The target is methylated-DNA--[protein]-cysteine S-methyltransferase from Verrucomicrobiota.

Target sequence: MLCYDTYVLGNLTCTYVFTDVGLVSFEPEAKATKWRPSADWRRRLDDHFSGKSKLTDFDMAGTAFQKTVWRAIADIPRGETRTYTELAQIVGKPKAARAVASACAQNPLLFVIPCHRVVAKHGLGGYKYGTALKQQLLEQELC

Starting antibody Fv, with VH and VL each numbered sequentially: VH: EVQLVESGGNLVQPGGSLRLSCEVSGFTISTYQMSWVRQAPGQGLEWLSIIYIYGQINYAESVKDRFTISRPDSKNTLYLQMNSLRAEDTGTYFCARQDYKIDNGIDVWGQGTTVTVSS VL: DIQMTQSPSSLSASVGDRVTITCQASQDIDNYLNWYQQKPGKAPKLLIYGASNLHTGVSSKFSGSGSGTHFTLTISSLQPEDIATYYCQQTDSEISSFGGGTKVEIK

Backbone model:
Amino acid sequence: MLCYDTYVLGNLTCTYVFTDVGLVSFEPEAKATKWRPSADWRRRLDDHFSGKSKLTDFDMAGTAFQKTVWRAIADIPRGETRTYTELAQIVGKPKAARAVASACAQNPLLFVIPCHRVVAKHGLGGYKYGTALKQQLLEQELC
Amino acid sequence: EVQLVESGGNLVQPGGSLRLSCEVSGFTISTYQMSWVRQAPGQGLEWLSIIYIYGQINYAESVKDRFTISRPDSKNTLYLQMNSLRAEDTGTYFCARQDYKIDNGIDVWGQGTTVTVSS
Amino acid sequence: DIQMTQSPSSLSASVGDRVTITCQASQDIDNYLNWYQQKPGKAPKLLIYGASNLHTGVSSKFSGSGSGTHFTLTISSLQPEDIATYYCQQTDSEISSFGGGTKVEIK
Repeated sequence: MLCYDTYVLGNLTCTYVFTDVGLVSFEPEAKATKWRPSADWRRRLDDHFSGKSKLTDFDMAGTAFQKTVWRAIADIPRGETRTYTELAQIVGKPKAARAVASACAQNPLLFVIPCHRVVAKHGLGGYKYGTALKQQLLEQELC
Repeated sequence: EVQLVESGGNLVQPGGSLRLSCEVSGFTISTYQMSWVRQAPGQGLEWLSIIYIYGQINYAESVKDRFTISRPDSKNTLYLQMNSLRAEDTGTYFCARQDYKIDNGIDVWGQGTTVTVSS
Repeated sequence: DIQMTQSPSSLSASVGDRVTITCQASQDIDNYLNWYQQKPGKAPKLLIYGASNLHTGVSSKFSGSGSGTHFTLTISSLQPEDIATYYCQQTDSEISSFGGGTKVEIK
């Protein structure tokens, strides 16, 4: 059964979808869906974003490679970054930096899987919702 | 203190099998890439196999299909199962910790365990 | 497979000499080359990673350079404690490989 709710993160109203297994999507847009509204995940998200606990219950659609990349991104601590090349090494495909970047762009759980922490060797790299937001997120995490 | 301690090296006959162990202390084994490197007597280093943080495995062609690397997380131990052993597998076997932060450099080595394959 | 060729295979030099060891890759490995020192009867020790970066705790008398297919390790002033065999290793491929080693002695 698919459930949804909204979540306020700073000045953004996000929409997320979940099942009994875990989070399916987390997007930085306020929208109603036809899924069942449920507030059951609000406390878990509060605990995750405050650092009290770390979410691990995900129900993501993707290839085995994409899921491995997303797991590796989820493990990047706040205040740290990894390059696309470093992630390729971490996941055991050292020549696959472009495929890693593609997986980052297809992240279904924005902010929860912190793909803003993945950067190019010589700069921020891309970000689905603009590099200004990516830079802001990284700067906030240094505090 | 970070340590790698290999064991299980022995004298075996050609065609035999042997299982090497590497007990890890001072870090959690699943947070690093782990590898095996061997050195025949009087010879250079030969890279054999790696297991990456998220479970991807690669083997050198010389040992592919004969050797199996494994890392059951509950034991904080690296293993090398060696089957169909040959005389050219004789050497010292090092457990190695590789780190992506230093370009997959091996920053910690064990002291090695000796395997002798002789009839 | 990427083959790594070290030269020379051995050398003998005087205390205080500048020593240069080379390593050549059979294909472009960018800067994914590491250098190790191995003293007799001991496990190897990482000196240089990423062609030119000094590993923590390693003396600055060691330096590395190169990219692509040609790499060098330099010992600025050879001392008795530097008697060892030195190895290069490429980590560009999913299947890594070492060079054949260079044995360094004092004459």

All structures and outcomes here are computed predictions, not measurements.

## Round 1: CDR-H3 and CDR-L3

Q: VH Y100 hydrogen-bonds to target R82 and rests against R82, E86 and I90, while VH I102 has no stable contact. VL D92 forms a salt bridge with target K95, and VL E94 touches target P94. Does a variant with VH Y100F and I102L plus VL D92Y and E94S outperform the starting design, our first baseline?

A: No, it is predicted to underperform badly and is dropped. No reliable binding arrangement emerges. Removing the tyrosine hydroxyl and two negative charges may cost polar contacts, but no single replacement can be blamed.

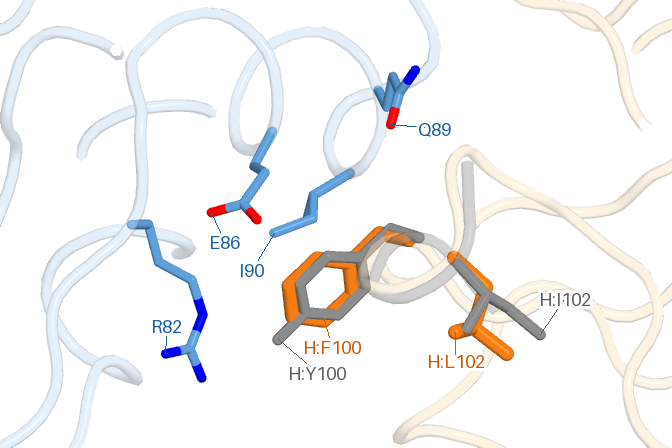
VH Y100F and I102L near target R82, E86, Q89 and I90, with old side chains gray, new ones orange and target residues blue. Here and below, any dashes link polar atoms that lie close in one sampled model; only those that persist from model to model count as bonds in the text.

## Round 2: Three tyrosines and a serine

Q: VH Y52 lies against target G92, and VH Y100 against target R82, E86 and I90. VL Y32 grazes target T85 and Q89, and VL S93 grazes target P94. How does VH Y52F and Y100N with VL Y32P and S93G stack up against the baseline?

A: Far behind it in the prediction, so the baseline stays. Its placement is too uncertain to read contacts, though proline and glycine could both alter loop shape.

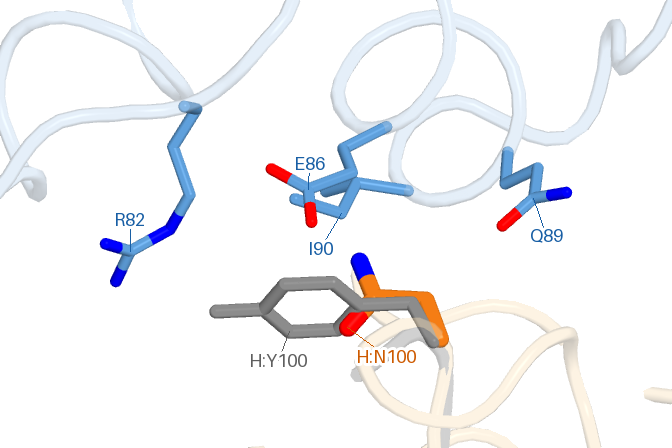
VH Y100N, overlaid on the baseline's pose, with target R82, E86, Q89 and I90.

## Round 3: VL position 93

Q: VL S93 only brushes target P94. True or false: VL S93D would boost affinity.

A: True, predicted affinity goes up, and this becomes the baseline. VL D93 lies against target K95 and forms a salt bridge with it. A negative charge within reach of that lysine probably explains the gain.

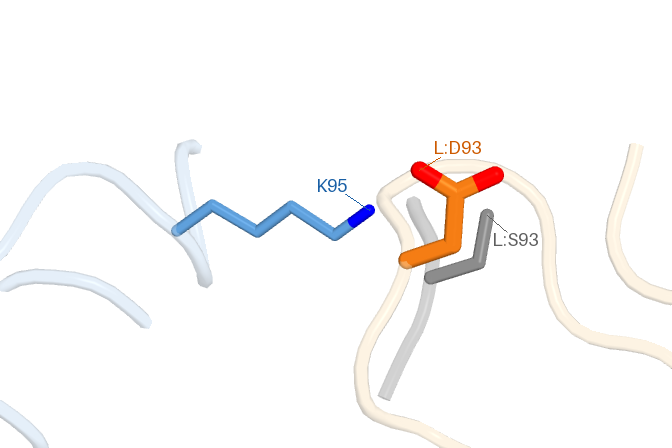
VL S93D with target K95.

## Round 4: VH position 100

Q: VH Y100 covers target R82, E86 and I90 and hydrogen-bonds to the arginine. Is the VH Y100V variant a weaker or stronger partner?

A: Much weaker, the prediction suggests, and it is set aside. The variant has no dependable placement. Valine lacks tyrosine's reach and hydroxyl, a loss this particular baseline seems unable to absorb.

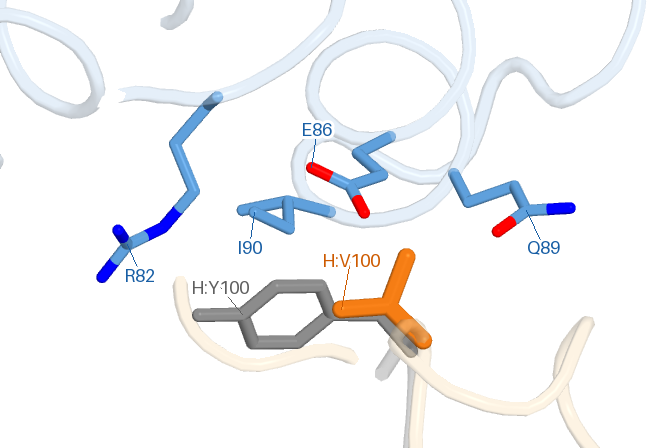
VH Y100V with target R82, E86, Q89 and I90.

## Round 5: Three loops

Q: VH Q33 hydrogen-bonds to the backbone of target Q89. VH Y54 touches target T68, R71, A72 and I90 and hydrogen-bonds to D75. VL D92 pairs with target K95. Should VH Q33N and Y54A with VL D92Y be considered a downgrade?

A: No, it is a predicted upgrade, and all three carry forward. VH N33 keeps the backbone bond, and VL Y92 leans on target K95. VH A54 touches target V91 and makes a backbone-to-backbone hydrogen bond with target I90, while VH Y100 gains contact with target Q89. Alanine may let CDR-H2 settle closer to this helix, although its contribution is not isolated.

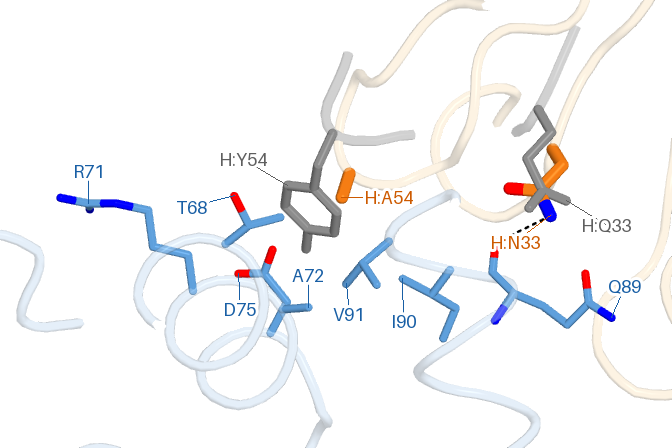
VH Y54A and Q33N with target T68, R71, A72, D75, Q89, I90 and V91.

## Round 6: VL position 92

Q: VL Y92 rests on target K95. What binding outcome should we expect from VL Y92P?

A: Binding is predicted to be impaired, so tyrosine stays. Proline still touches target K95, but VL E94 loses target P94. The constrained backbone may shift neighbouring residues in the loop.

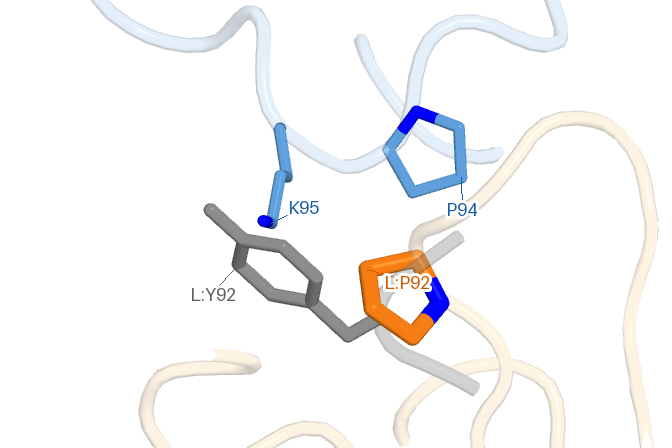
VL Y92P with target P94 and K95.

## Round 7: A phenylalanine and two prolines

Q: VH I53 touches target I90, VH Y100 spans target R82, E86, Q89 and I90, and VL T91 skims target Q89 and P94. Does VH I53F and Y100P with VL T91P outperform the baseline?

A: No, its computed binding is far poorer, and it is discarded. No trustworthy complex emerges. Added bulk or proline-distorted loops are plausible causes that we cannot separate.

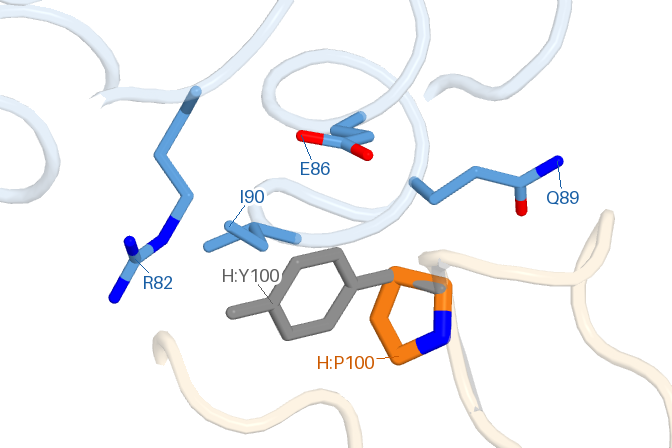
VH Y100P, overlaid on the baseline's pose, with target R82, E86, Q89 and I90.

## Round 8: VH position 100 again

Q: VH Y100 still hydrogen-bonds to target R82 and touches R82, E86, Q89 and I90. How does VH Y100V stack up against the present baseline?

A: Ahead of it in predicted binding, so valine is adopted. It gives up target R82 but keeps E86, Q89 and I90. Next door, VH K101 gains a salt bridge and packing with target E86, plus a hydrogen bond to the backbone of target T81. The smaller residue apparently lets the lysine engage.

The same replacement fares badly in round 4. Only the three replacements from round 5 separate those baselines, so valine's value depends on one or more of them.

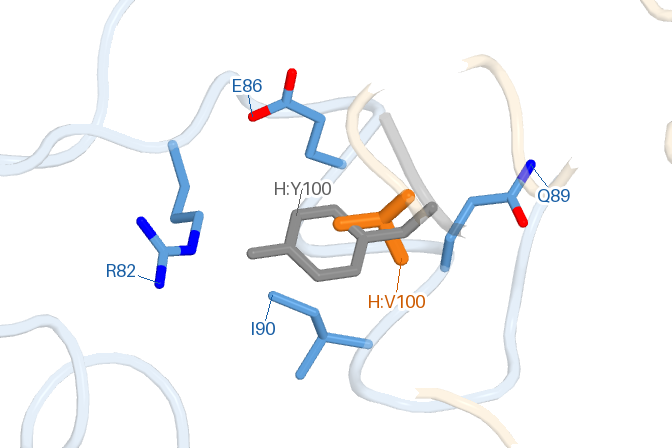
VH Y100V with target R82, E86, Q89 and I90.

## Round 9: Three charges and a serine

Q: VH N104 touches and hydrogen-bonds to target Q89. VL Y32 contacts target T85, VL Y92 contacts target K95, and VL S96 has no regular partner. True or false: VH N104S with VL Y32E, Y92D and S96K would boost affinity.

A: True, modelled affinity rises, and all four enter the baseline. VH S104 and VL K96 both hydrogen-bond to target Q89, while VL E32 only grazes target T85 and Q89. VL D92 regains its salt bridge to target K95 as VL D93 loses its own, and VH A54 loses packing against target I90. Fuller hydrogen bonding around target Q89 may outweigh those losses, but the credit belongs to the set.

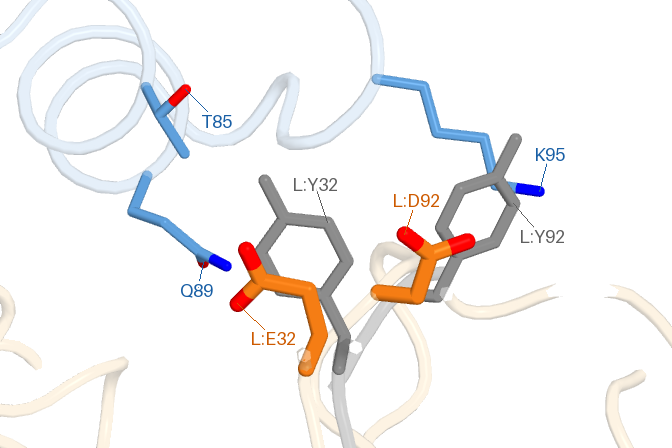
VL Y92D and Y32E with target T85, Q89 and K95.

## Round 10: CDR-H3 and VL position 91

Q: VH V100 sits against target E86, Q89 and I90, VH K101 holds target T81 and E86, and VL T91 has a backbone hydrogen bond with target Q89. Does VH V100Q and K101G with VL T91I make a weaker or stronger partner?

A: A far weaker one by prediction, leaving the baseline unchanged. The antibody cannot be placed reliably. Glycine cannot supply the lysine's salt bridge, which may be part of the cause.

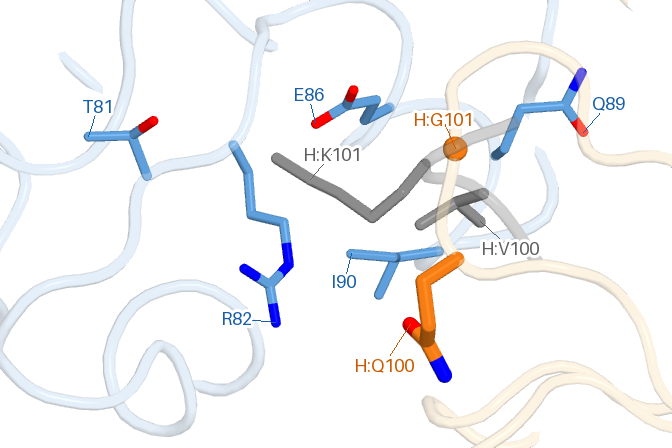
VH V100Q and K101G, overlaid on the baseline's pose, with target T81, R82, E86, Q89 and I90.

## Round 11: Valine to tyrosine

Q: VH V100 contacts target E86, Q89 and I90. Should we consider VH V100Y a downgrade?

A: Yes, a predicted downgrade, so valine remains. Tyrosine recovers its hydrogen bond to target R82, but VH K101 loses target T81 and E86. This mirrors round 8 and suggests that the lysine's contacts are worth more here than the tyrosine's.

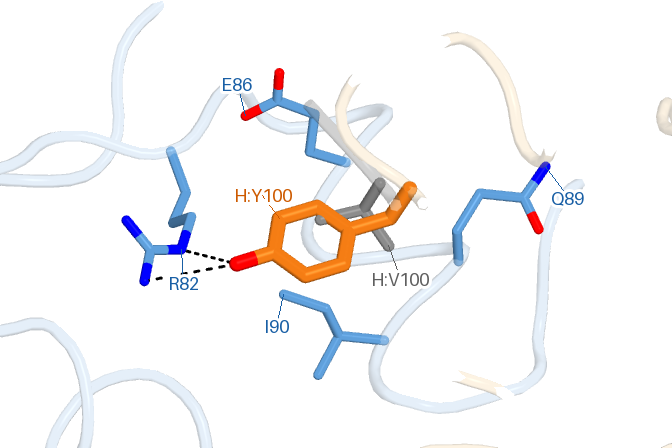
VH V100Y with target R82, E86, Q89 and I90.

## Round 12: VH position 53

Q: VH I53 rests against target I90. What is the expected outcome of VH I53V?

A: Predicted binding is comparable, and the baseline keeps isoleucine. Valine also reaches target I90, so the extra carbon seems to add little to this hydrophobic contact.

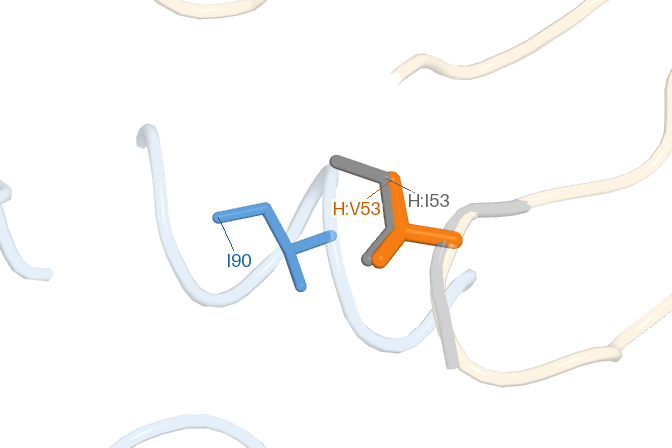
VH I53V with target I90.

## Round 13: VH position 52 and CDR-L3

Q: VH Y52 touches target Q89 and G92, VL T91 and K96 hydrogen-bond to target Q89, and VL E94 touches target P94. Does VH Y52I with VL T91F, E94D and K96V outperform the baseline?

A: No, it is predicted to fall far short and is not kept. New contacts do form: VH I52 meets target V91 and G92, and VL F91 meets target G92 and P94. Hydrogen bonds link VL D94, D28 and E32 to target G92, K95 and Q89 respectively, and VH Q56 to target V91.

However, VL positions 91 and 96 lose their bonds to target Q89, VH V100 loses target E86, and VH K101 loses target T81. The lost contacts seem to matter more than the new ones.

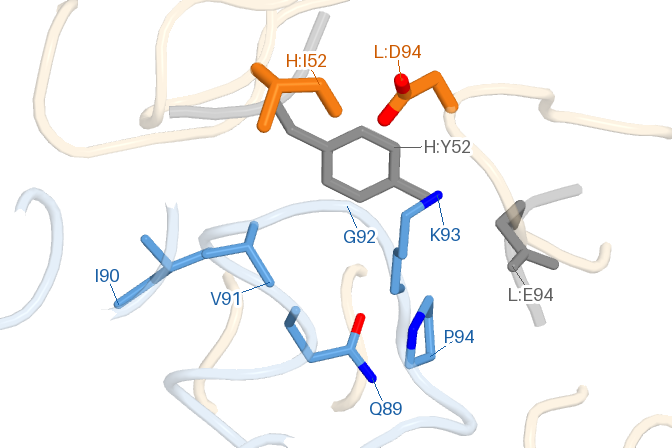
VH Y52I and VL E94D with target Q89, I90, V91, G92, K93 and P94.

## Round 14: CDR-H2, CDR-H3 and CDR-L3

Q: VH Q56 touches target V91, VH N58 has no lasting contact, and VH S104 and VL K96 hydrogen-bond to target Q89. How does VH Q56I, N58D and S104G with VL K96V compare?

A: Far behind in computed binding, so the baseline holds. VH I56 only skims target V91, and VH D58 and VL V96 find no stable partner. VH G104 makes a backbone hydrogen bond with target Q89 and VL D93 regains its salt bridge to target K95, but VH Y52 and VL T91 lose their hold on target Q89. VL K96V, shared with round 13, is a suspect, though it is not tested alone.

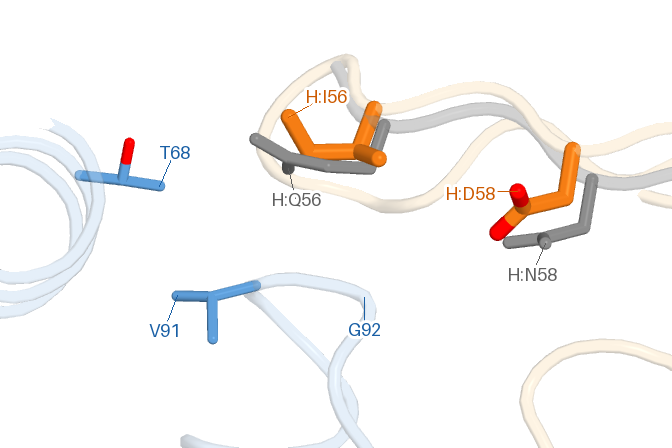
VH Q56I and N58D with target T68, V91 and G92.

## Round 15: VL position 94

Q: VL E94 lies against target P94. True or false: VL E94S would boost affinity.

A: False; predicted affinity stays about level, and glutamate is retained. Serine touches target P94 too, suggesting that this contact needs neither length nor charge.

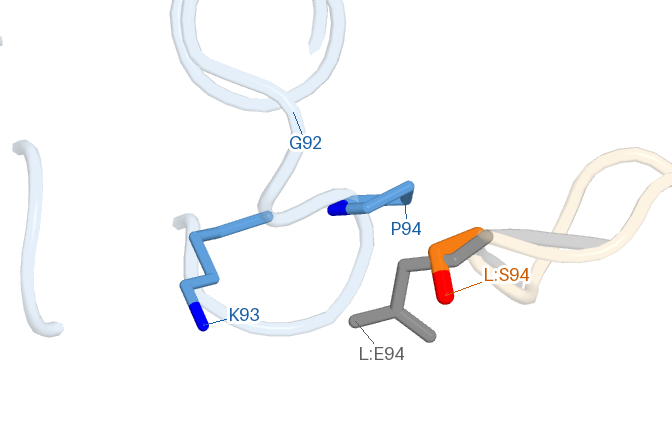
VL E94S with target G92, K93 and P94.

## Round 16: VH position 101 and two VL loops

Q: VH K101 engages target T81 and E86, close to the positively charged R82. VL N31 grazes target K121, while VL D93 and E94 touch target K95 and P94 respectively. Does VH K101R with VL N31H, D93E and E94L make a weaker or stronger partner?

A: Much weaker in the prediction, and it is dropped. VH R101 pairs with target E80 instead of E86 and presses against the like-charged target R82. VL H31 has no stable contact, VL E93 only brushes target P94 and K95, and VL L94 keeps target P94. VH S104 also loses its bond to target Q89. Keeping a charge while changing its reach may misplace it, though the replacements are not separated.

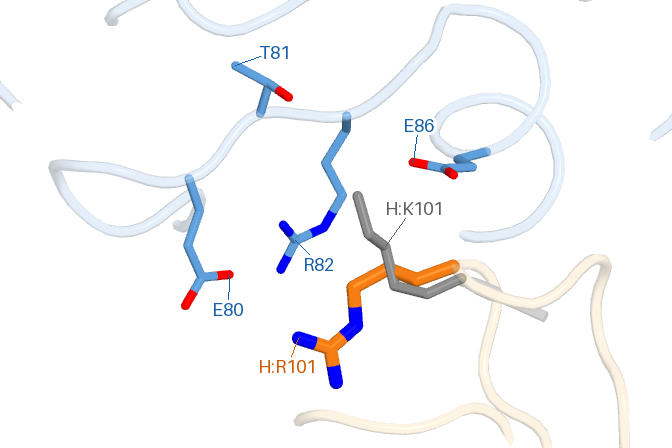
VH K101R with target E80, T81, R82 and E86.

## What the predictions favor

The best design is the one from round 9, predicted to bind far better than the start. It carries VH Q33N, Y54A, Y100V and N104S, and VL Y32E, S93D and S96K.

Final sequence: VH: EVQLVESGGNLVQPGGSLRLSCEVSGFTISTYNMSWVRQAPGQGLEWLSIIYIAGQINYAESVKDRFTISRPDSKNTLYLQMNSLRAEDTGTYFCARQDVKIDSGIDVWGQGTTVTVSS VL: DIQMTQSPSSLSASVGDRVTITCQASQDIDNELNWYQQKPGKAPKLLIYGASNLHTGVSSKFSGSGSGTHFTLTISSLQPEDIATYYCQQTDDEIKSFGGGTKVEIK

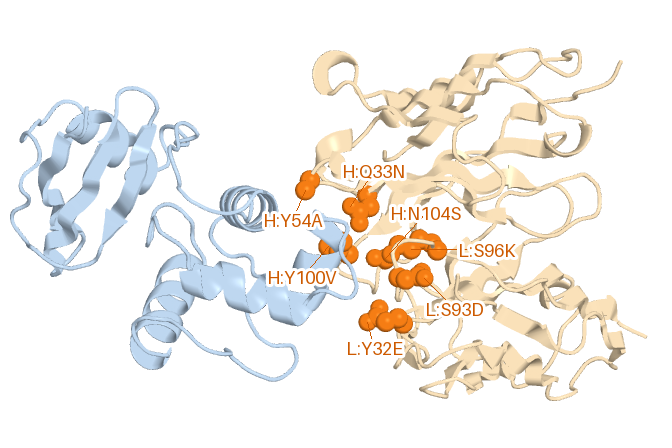
The final complex, with the target pale blue, the binder pale orange and side chains that differ from the start as orange spheres.

The predictions favor hydrogen-bond partners around target Q89, supplied by VH N33, VH S104, VL T91 and VL K96. Beside them, VH Y52, I53, a small A54 and Q56 cover target Q89 through G92. Much of this evidence comes from grouped replacements.

On one flank, they favor a compact valine at VH 100 with a lysine at VH 101 that reaches target E86 and T81, although valine helps only after the round 5 changes. On the other, they favor aspartates at VL 92 and 93 near target K95, with position 93 supported by a single replacement. VH 53 tolerates valine, and VL 94 tolerates serine.

They disfavor proline at VL 92, and combinations that put prolines in other contact positions, strip hydrogen bonds from target Q89 or break the pairing of VH K101 with target E86.